# Mutations in a Nanobody Interface with a RimI-like Acetylase from *Granulicella*

The target is the ribosomal protein S18 acetylase RimI-like enzyme from *Granulicella*, and the binder is a nanobody of 112 residues. Both chains are numbered sequentially from their first residue.

Target sequence: MPFDEISLRRATVDDAPALSIVGAGTTLETFAGLVDGQSLLQHCEKNHSVAAYNNYLTTPDTQAWLAVMQPGNAPIGYILVTPPDLPLDDITPDDIELKRIYLFARFQGTGTGRLLMNKAVEIARESRKKRLLLGVNAENEQALSFYYRNGFTKAGVRKFQVGDTLCDDFILAHPL

Starting nanobody sequence: EVQLVESGGGLVQAGGSLRLSCVASGITLPSRRMAWYRQPPGNERDWVATIHKDYTYYADSVKGRFTVSRDNAKNTLYLQMNSLEPEDTATYYCWDQRDEIWGQGTLVTVSS

Modelled complex:
Amino acid sequence: MPFDEISLRRATVDDAPALSIVGAGTTLETFAGLVDGQSLLQHCEKNHSVAAYNNYLTTPDTQAWLAVMQPGNAPIGYILVTPPDLPLDDITPDDIELKRIYLFARFQGTGTGRLLMNKAVEIARESRKKRLLLGVNAENEQALSFYYRNGFTKAGVRKFQVGDTLCDDFILAHPL
Amino acid sequence: EVQLVESGGGLVQAGGSLRLSCVASGITLPSRRMAWYRQPPGNERDWVATIHKDYTYYADSVKGRFTVSRDNAKNTLYLQMNSLEPEDTATYYCWDQRDEIWGQGTLVTVSS
């Protein structure tokens, strides 16, 4: 079964190269056709670099988890959970942000996305947070459907920069 | 597009004080989670302090000595560093979490 071959593992600084590759790969797969290609490449080079992930992995109150496939522990998806920085007027230290959640399309529909989401919710509850927040491209219908099924509702909007492209995003909230 | 420019570094004697500035352009600071990091010579960057709205957080090594603040009218983040010691010698960087932008850094050297 897919769950028997797939497991979640907390990332350490040694995993920054893996996160760079899976982060860039899943971003390209998700946004090709939605965002200009040069903008996507600029975003991946800047925001999915080894240095970028290393900085997150050494930042307080920040966690990344990899979904890996046996045999060989190949990374197929990940989450990145951080203190919140979304443009909502009511953000407090009791909020936490699911900054990234991605899974290669081959593994969608296997329950792995829900495993990753459940891990994010678990992290938030163990940290005694009251609200899990995320931003999502307003045109990403598949991601929106997934989040709504997982208990999120719209809490606001933002502009999100991808390279030279300015995207319209929703901000979603999950009460905890 | 976001740019962050640090200034205020220099040579200071142990026990002295400095105030670092980080001027932001392309963003407004009031709602953003901003941080100071430092990189001692030959070492990795270490987190120093964070400001988000009215909340501030400090690494244990700088609590009571360093204060992070911002001036919204000048779109500027500050780090007030008091009671400086040689171990505080580093290049200091400001960082914007939302856009993951670093400044170019400003060098602080604390002499004994």

Structures and outcomes alike are computed, not measured: each change in binding reflects how a structure prediction model scores the variant's interface.

## R to Y at position 32

Position 32 lies in CDR1 of the nanobody. The mutation from R to Y is predicted to weaken binding greatly, so the parent sequence keeps R32. In the parent, R32 makes only slight contact with target D85. No reliable placement is predicted for the variant, so the new contacts of Y32 cannot be read. Tyrosine gives up a positive charge near an acidic target residue, which may contribute, but so light a contact does not explain so large a drop.

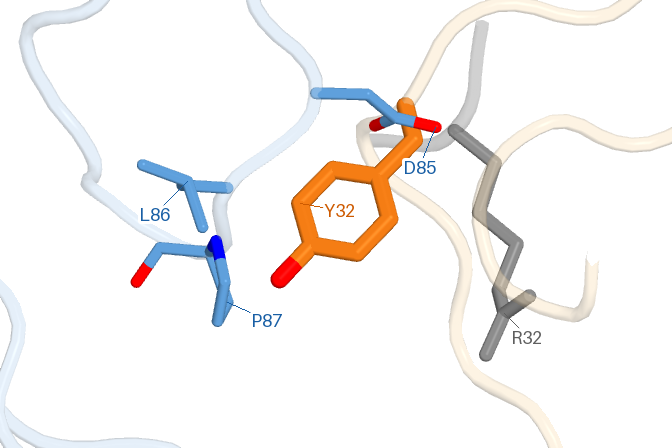
R to Y at position 32, laid onto the parent pose near target D85, L86 and P87, with the old side chain gray, the new one orange and the target's residues blue. Throughout, dashed lines are the polar contacts of just the one model drawn; a bond that most other predictions lack is treated as absent in the text.

## D to F at position 99 with I to L at position 101

Both mutations fall in CDR3. Together they are expected to hurt binding badly, and neither is kept. In the parent, D99 lightly touches target K46 and N47, while I101 lightly touches K46. The model does not settle on a dependable pose for the variant. Phenylalanine removes a negative charge close to a target lysine, a plausible source of trouble, whereas leucine for isoleucine is a mild change in shape. Because the two are made together, the loss cannot be assigned to either.

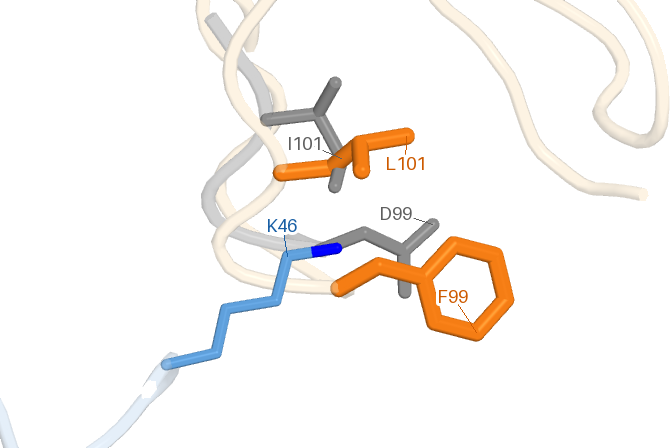
D to F at position 99 and I to L at position 101, shown with target K46.

## R to I at position 33 with D to Y at position 99

This variant pairs a CDR1 mutation with one in CDR3. It scores far below the parent sequence, which stays as it is. R33 packs against target P83 and D85, and its backbone hydrogen-bonds to D85. D99 sits lightly against target K46 and N47. The variant's own interface is not predicted with confidence. Each mutation replaces a charged side chain with an uncharged one near a target residue of opposite charge, which may be part of the problem, though the pair does not show which position matters more.

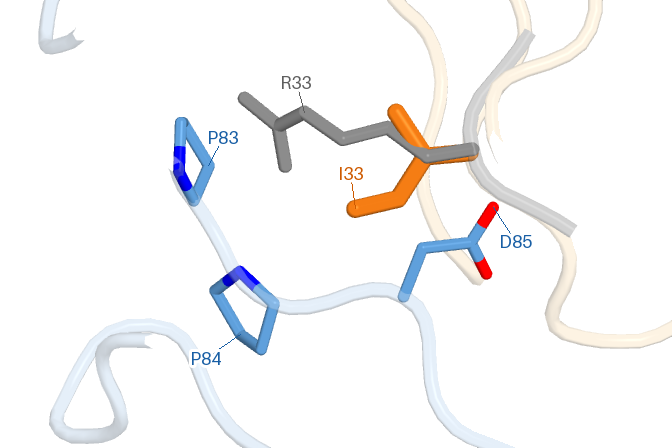
R to I at position 33, laid onto the parent pose beside target P83, P84 and D85.

## H to W at position 52

Position 52 is in CDR2. With W in place of H, predicted affinity rises, and W52 is carried forward in the parent sequence. H52 only grazes target P84, D85 and I91. W52 packs firmly against P84, I91, T92 and P93. Elsewhere, the R33 side chain gains a hydrogen bond to the backbone of target P84, and E100 packs on target K99, while K53 loses its hydrogen bond to the backbone of D89. The likely reason for the gain is that a large aromatic side chain covers this proline-rich surface better than histidine does.

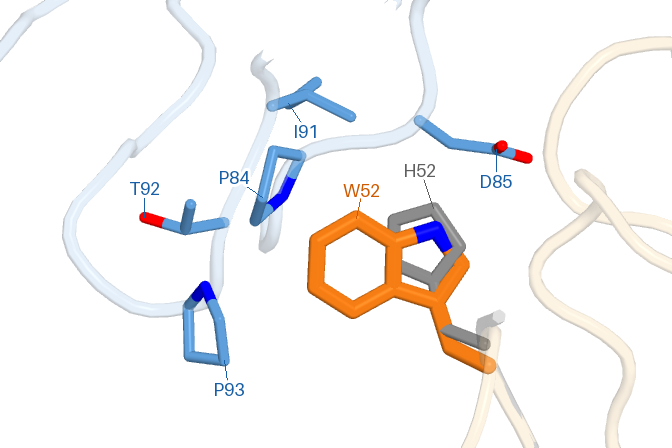
H to W at position 52, shown with target P84, D85, I91, T92 and P93.

## W to R at position 95 with R to I at position 98

Both positions belong to CDR3. The double variant is predicted to bind far more weakly, so W95 and R98 remain. W95 packs on target Y56. R98 is tied to target D85 by a salt bridge, by packing and by hydrogen bonds from both its side chain and its backbone. No trustworthy pose emerges for the variant. One mutation removes an aromatic contact and the other a charge pair, since isoleucine cannot form a salt bridge. Either loss could be costly, but their separate effects are unknown.

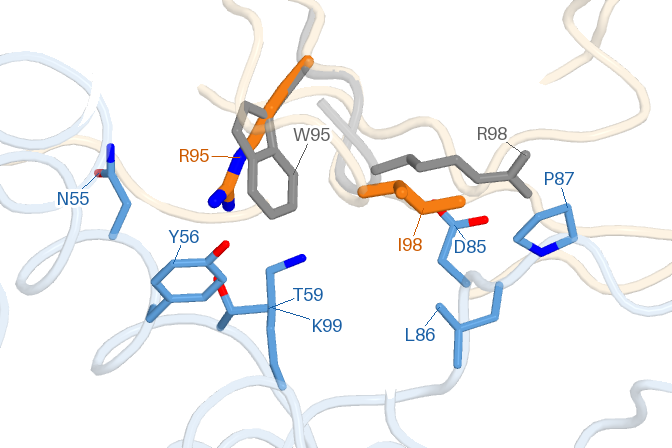
W to R at position 95 and R to I at position 98, laid onto the parent pose near target residues including Y56 and D85.

## Y to I at position 57

Y57 is a CDR2 residue at the edge of the contact surface. Changing it to I is expected to hurt, and the mutation is dropped. Y57 lightly touches target P93; I57 instead lightly touches target P60. One weak contact therefore replaces another. Isoleucine is smaller and has no aromatic ring to offer the proline, which may account for the lower score, although the contacts themselves give only thin evidence.

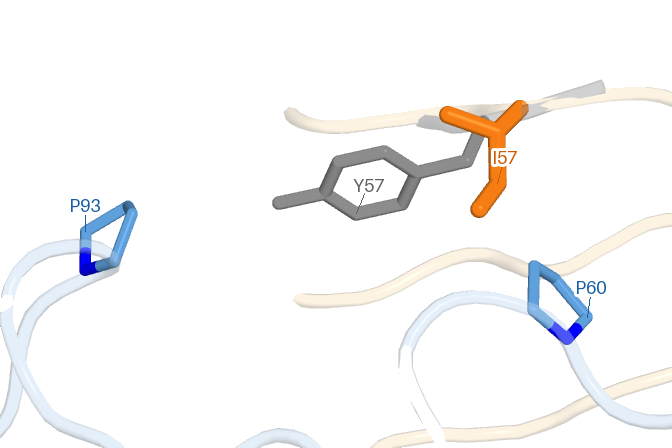
Y to I at position 57, shown with target P60 and P93.

## R to N at position 33

Here the CDR1 arginine is changed alone. Predicted affinity falls sharply, and R33 stays in the parent sequence. With W52 in place, R33 packs on target P83 and D85, its side chain hydrogen-bonds to the backbone of P84, and its own backbone hydrogen-bonds to D85. The variant's placement is too uncertain to show which of these contacts survive. Asparagine is polar but shorter and uncharged, so it probably cannot replace arginine's reach or its positive charge beside D85.

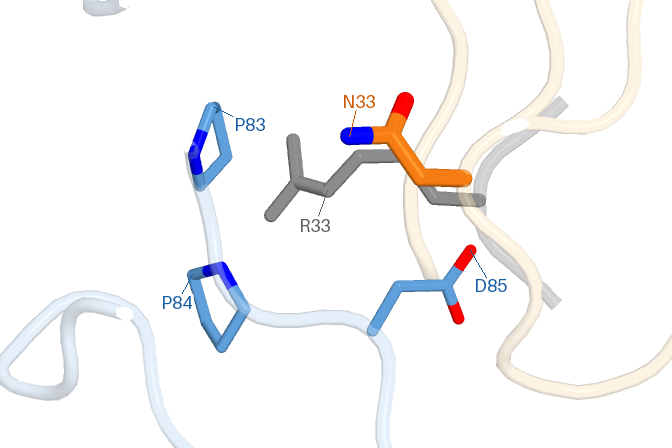
R to N at position 33, shown with target P83, P84 and D85.

## Q to F at position 97

Position 97 is in CDR3. The mutation to F is predicted to strengthen binding, and F97 joins W52 in the parent sequence. The Q97 side chain hydrogen-bonds to the backbone of target P83. F97 gives that up, packs on target Y56 and T59, and makes a backbone hydrogen bond to target K99. Around it, R33 packs on P84, W95 packs on N55, and the D99 backbone hydrogen-bonds to N47. There are losses too: the R98 side chain's hydrogen bond to the backbone of D85, E100's packing on K99 and W102's packing on N55. Aromatic packing against Y56 probably outweighs the lost polar contacts.

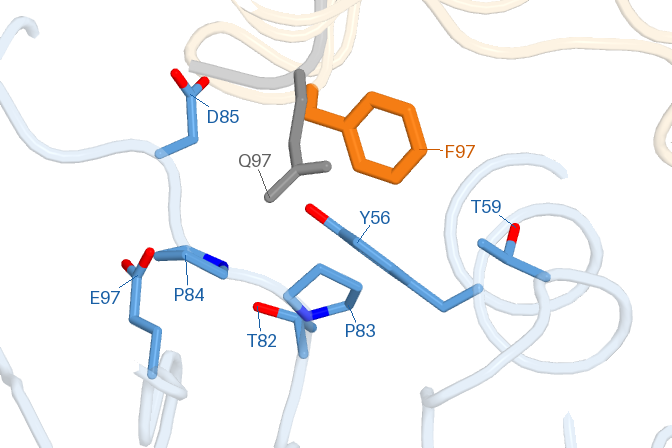
Q to F at position 97, shown with target residues including Y56, T59, P83 and D85.

## F to Y at position 97 with E to L at position 100

Both mutations are in CDR3. The pair scores far below the parent sequence, and neither is adopted. F97 packs on target Y56 and T59. E100 hydrogen-bonds to target N47 and Y56, packs on both, and forms a salt bridge with target R100. The variant has no pose clear enough to interpret. Tyrosine keeps the aromatic ring and adds a hydroxyl group, while leucine removes the charge that pairs with R100. The second change looks the more disruptive, but this variant does not separate them.

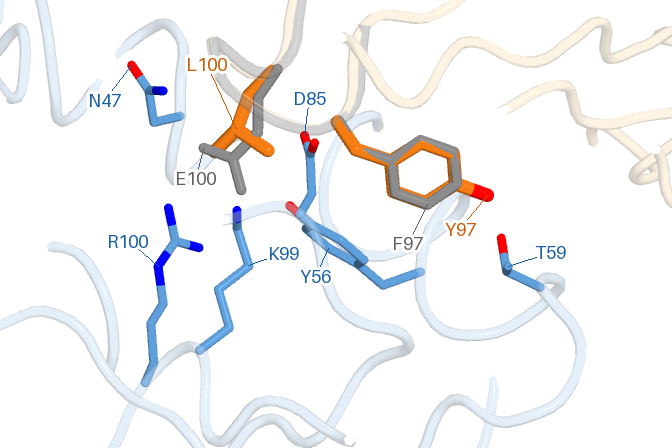
F to Y at position 97 and E to L at position 100, laid onto the parent pose near target residues including Y56, T59 and R100.

## Y to N at position 55

Y55 sits in CDR2. Its replacement by N is predicted to weaken binding greatly, leaving Y55 in the parent. Y55 has a single listed contact, packing on target P93, and no confident arrangement is available for N55. Asparagine is small, polar and without a ring, so it is poorly suited to cover a proline. That fits the direction of the change, though one packing contact seems a modest basis for so large a fall.

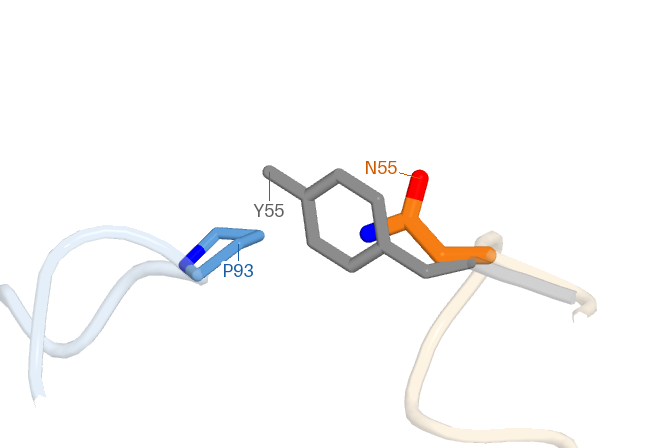
Y to N at position 55, laid onto the parent pose beside target P93.

## E to K at position 100

This mutation reverses the charge at one CDR3 position. It is expected to hurt severely, and E100 is retained. E100 hydrogen-bonds to target N47 and Y56, packs on the same two residues, and forms a salt bridge with target R100. The model gives no firm position for the variant. Lysine would bring a positive charge toward the positive R100, so repulsion in place of attraction is the likely cause.

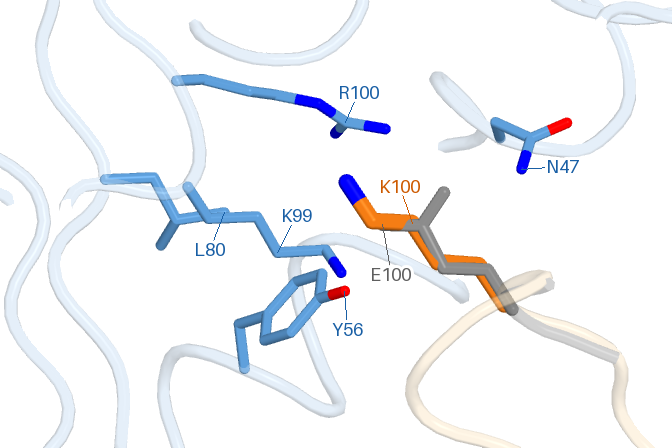
E to K at position 100, laid onto the parent pose near target N47, Y56, L80, K99 and R100.

## R to E at position 98

Another charge reversal in CDR3 is tested here, again alone. The variant scores far below the parent sequence, and R98 is kept. R98 forms a salt bridge with target D85, packs on it, and hydrogen-bonds to it through its backbone. The variant's contacts cannot be determined with any confidence. Glutamate would set a negative charge against the negative D85, which probably turns a favorable pairing into an unfavorable one.

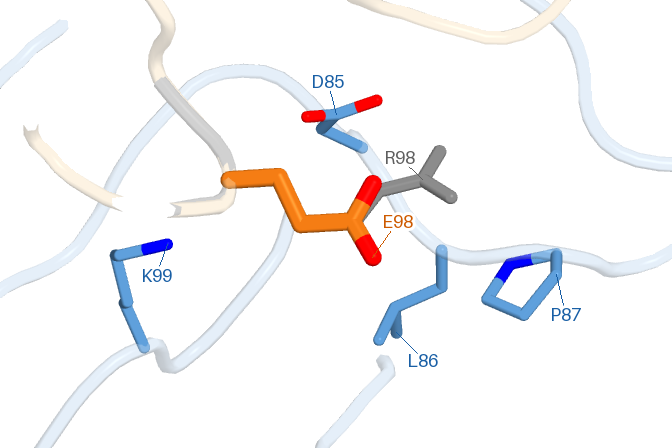
R to E at position 98, laid onto the parent pose near target D85, L86, P87 and K99.

## M to L at position 34 with I to G at position 101

The first mutation is in CDR1, the second in CDR3. Together they are predicted to strengthen binding, and both enter the parent sequence alongside W52 and F97. Position 34 has no steady contact with the target before or after. I101 packs on target K46, while G101 only brushes it. Meanwhile D99 gains a salt bridge with K46 and W47 packs on T59, though R98 no longer packs on D85. The new charge pair may help explain the gain, but the share owed to each mutation remains unresolved.

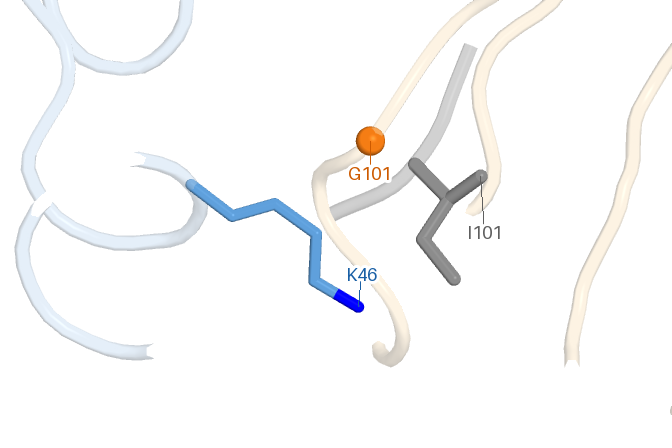
I to G at position 101, shown with target K46.

## Y to W at position 57

Position 57 in CDR2 now receives a larger aromatic residue. Predicted affinity is essentially unchanged, so the parent sequence keeps Y57. The light touch of Y57 on target P93 becomes firmer packing by W57, and R98 again packs on target D85. These added contacts bring no predicted benefit, and nothing in them explains why. The result is consistent with an aromatic ring being sufficient here, whether tyrosine or tryptophan.

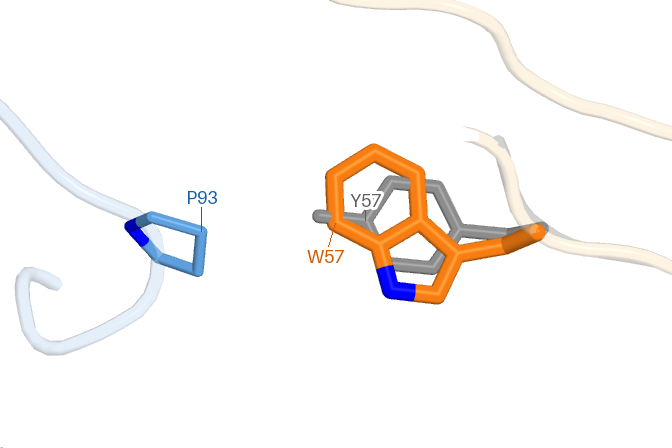
Y to W at position 57, shown with target P93.

## F to R at position 97

A long, charged side chain replaces the aromatic one in CDR3. Binding is predicted to weaken greatly, and F97 stays. F97 packs on target Y56 and T59, with backbone hydrogen bonds to Y56 and K99. R97 is far from idle: it packs on Y56, D85 and K99, hydrogen-bonds to T82 and to the backbone of P83, and forms a salt bridge with target E97. However, it also lies close to the like-charged K99, and both W47's packing on T59 and W95's packing on A52 disappear. Charge repulsion and lost aromatic packing probably outweigh the new polar contacts.

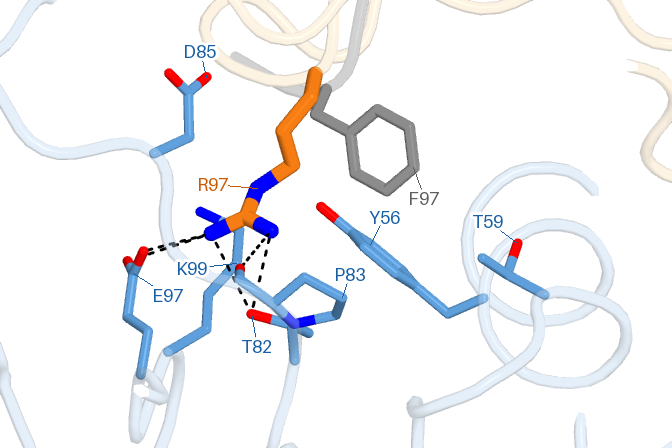
F to R at position 97, shown with target residues including Y56, T59, E97 and K99.

## R to Y at position 33

The CDR1 arginine is replaced by an aromatic residue. The variant scores below the parent sequence, which therefore retains R33. R33 packs on target P83, P84 and D85, and its side chain hydrogen-bonds to the backbone of P84. Y33 packs only on P83, although R98 regains packing on D85. Tyrosine can still cover a proline, but it lacks the positive charge that suits the surroundings of D85, a likely reason for the decline.

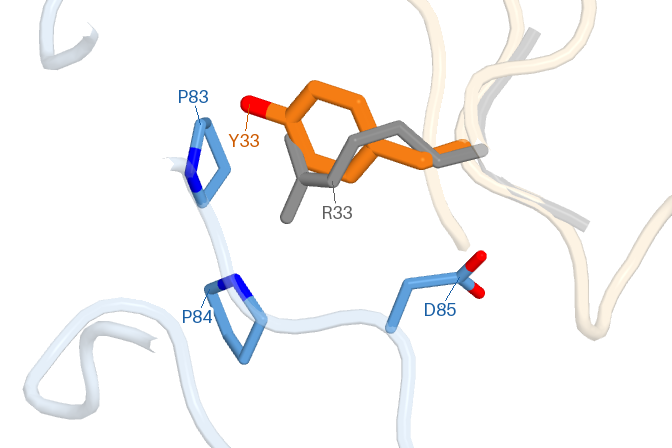
R to Y at position 33, shown with target P83, P84 and D85.

## The final design

The best design overall carries L34, W52, F97 and G101, and its predicted binding is far stronger than that of the starting nanobody.

Final nanobody sequence: EVQLVESGGGLVQAGGSLRLSCVASGITLPSRRLAWYRQPPGNERDWVATIWKDYTYYADSVKGRFTVSRDNAKNTLYLQMNSLEPEDTATYYCWDFRDEGWGQGTLVTVSS

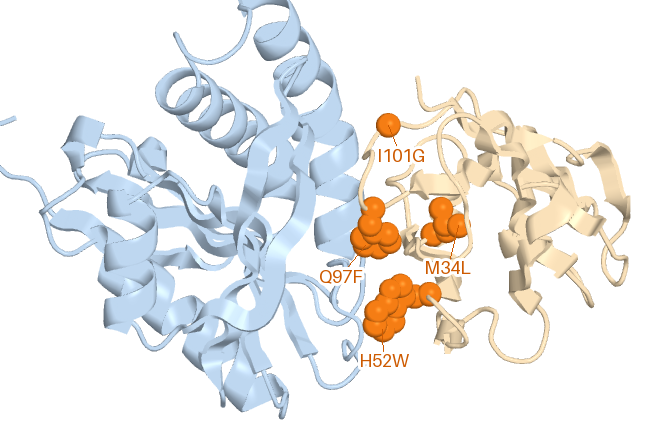
The whole final complex, with the target pale blue, the binder pale orange and the side chains that differ from the start shown as orange spheres.

## What this target wants from a binder

The predictions favor broad aromatic side chains over the target's prolines. W52 covers P84 and P93 along with I91 and T92, and Y55 adds packing on P93, where asparagine fares far worse. At position 57 an aromatic residue is preferable to isoleucine, but enlarging it to tryptophan brings no gain. F97 suits the surface formed by Y56 and T59; arginine there is strongly disfavored, while tyrosine has been tried only together with a change at position 100.

Charge should complement the target. Arginine at position 33 fits beside P83, P84 and D85 better than asparagine or tyrosine. R98 pairs with D85, and E100 with R100; reversing either charge is predicted to be very costly. Keeping D99 near K46 also looks sensible, although its replacements were never tested alone. R32 appears worth keeping too, for reasons its slight contact does not reveal.

Glycine at position 101 is compatible with the best interface, but its benefit cannot be separated from that of L34. W95 packs on A52, N55 and Y56 in the final design, yet its importance is likewise untested in isolation. The main things to avoid are small polar residues where aromatic packing is needed, like charges facing D85 or R100, and the assumption that more contacts always mean stronger predicted binding.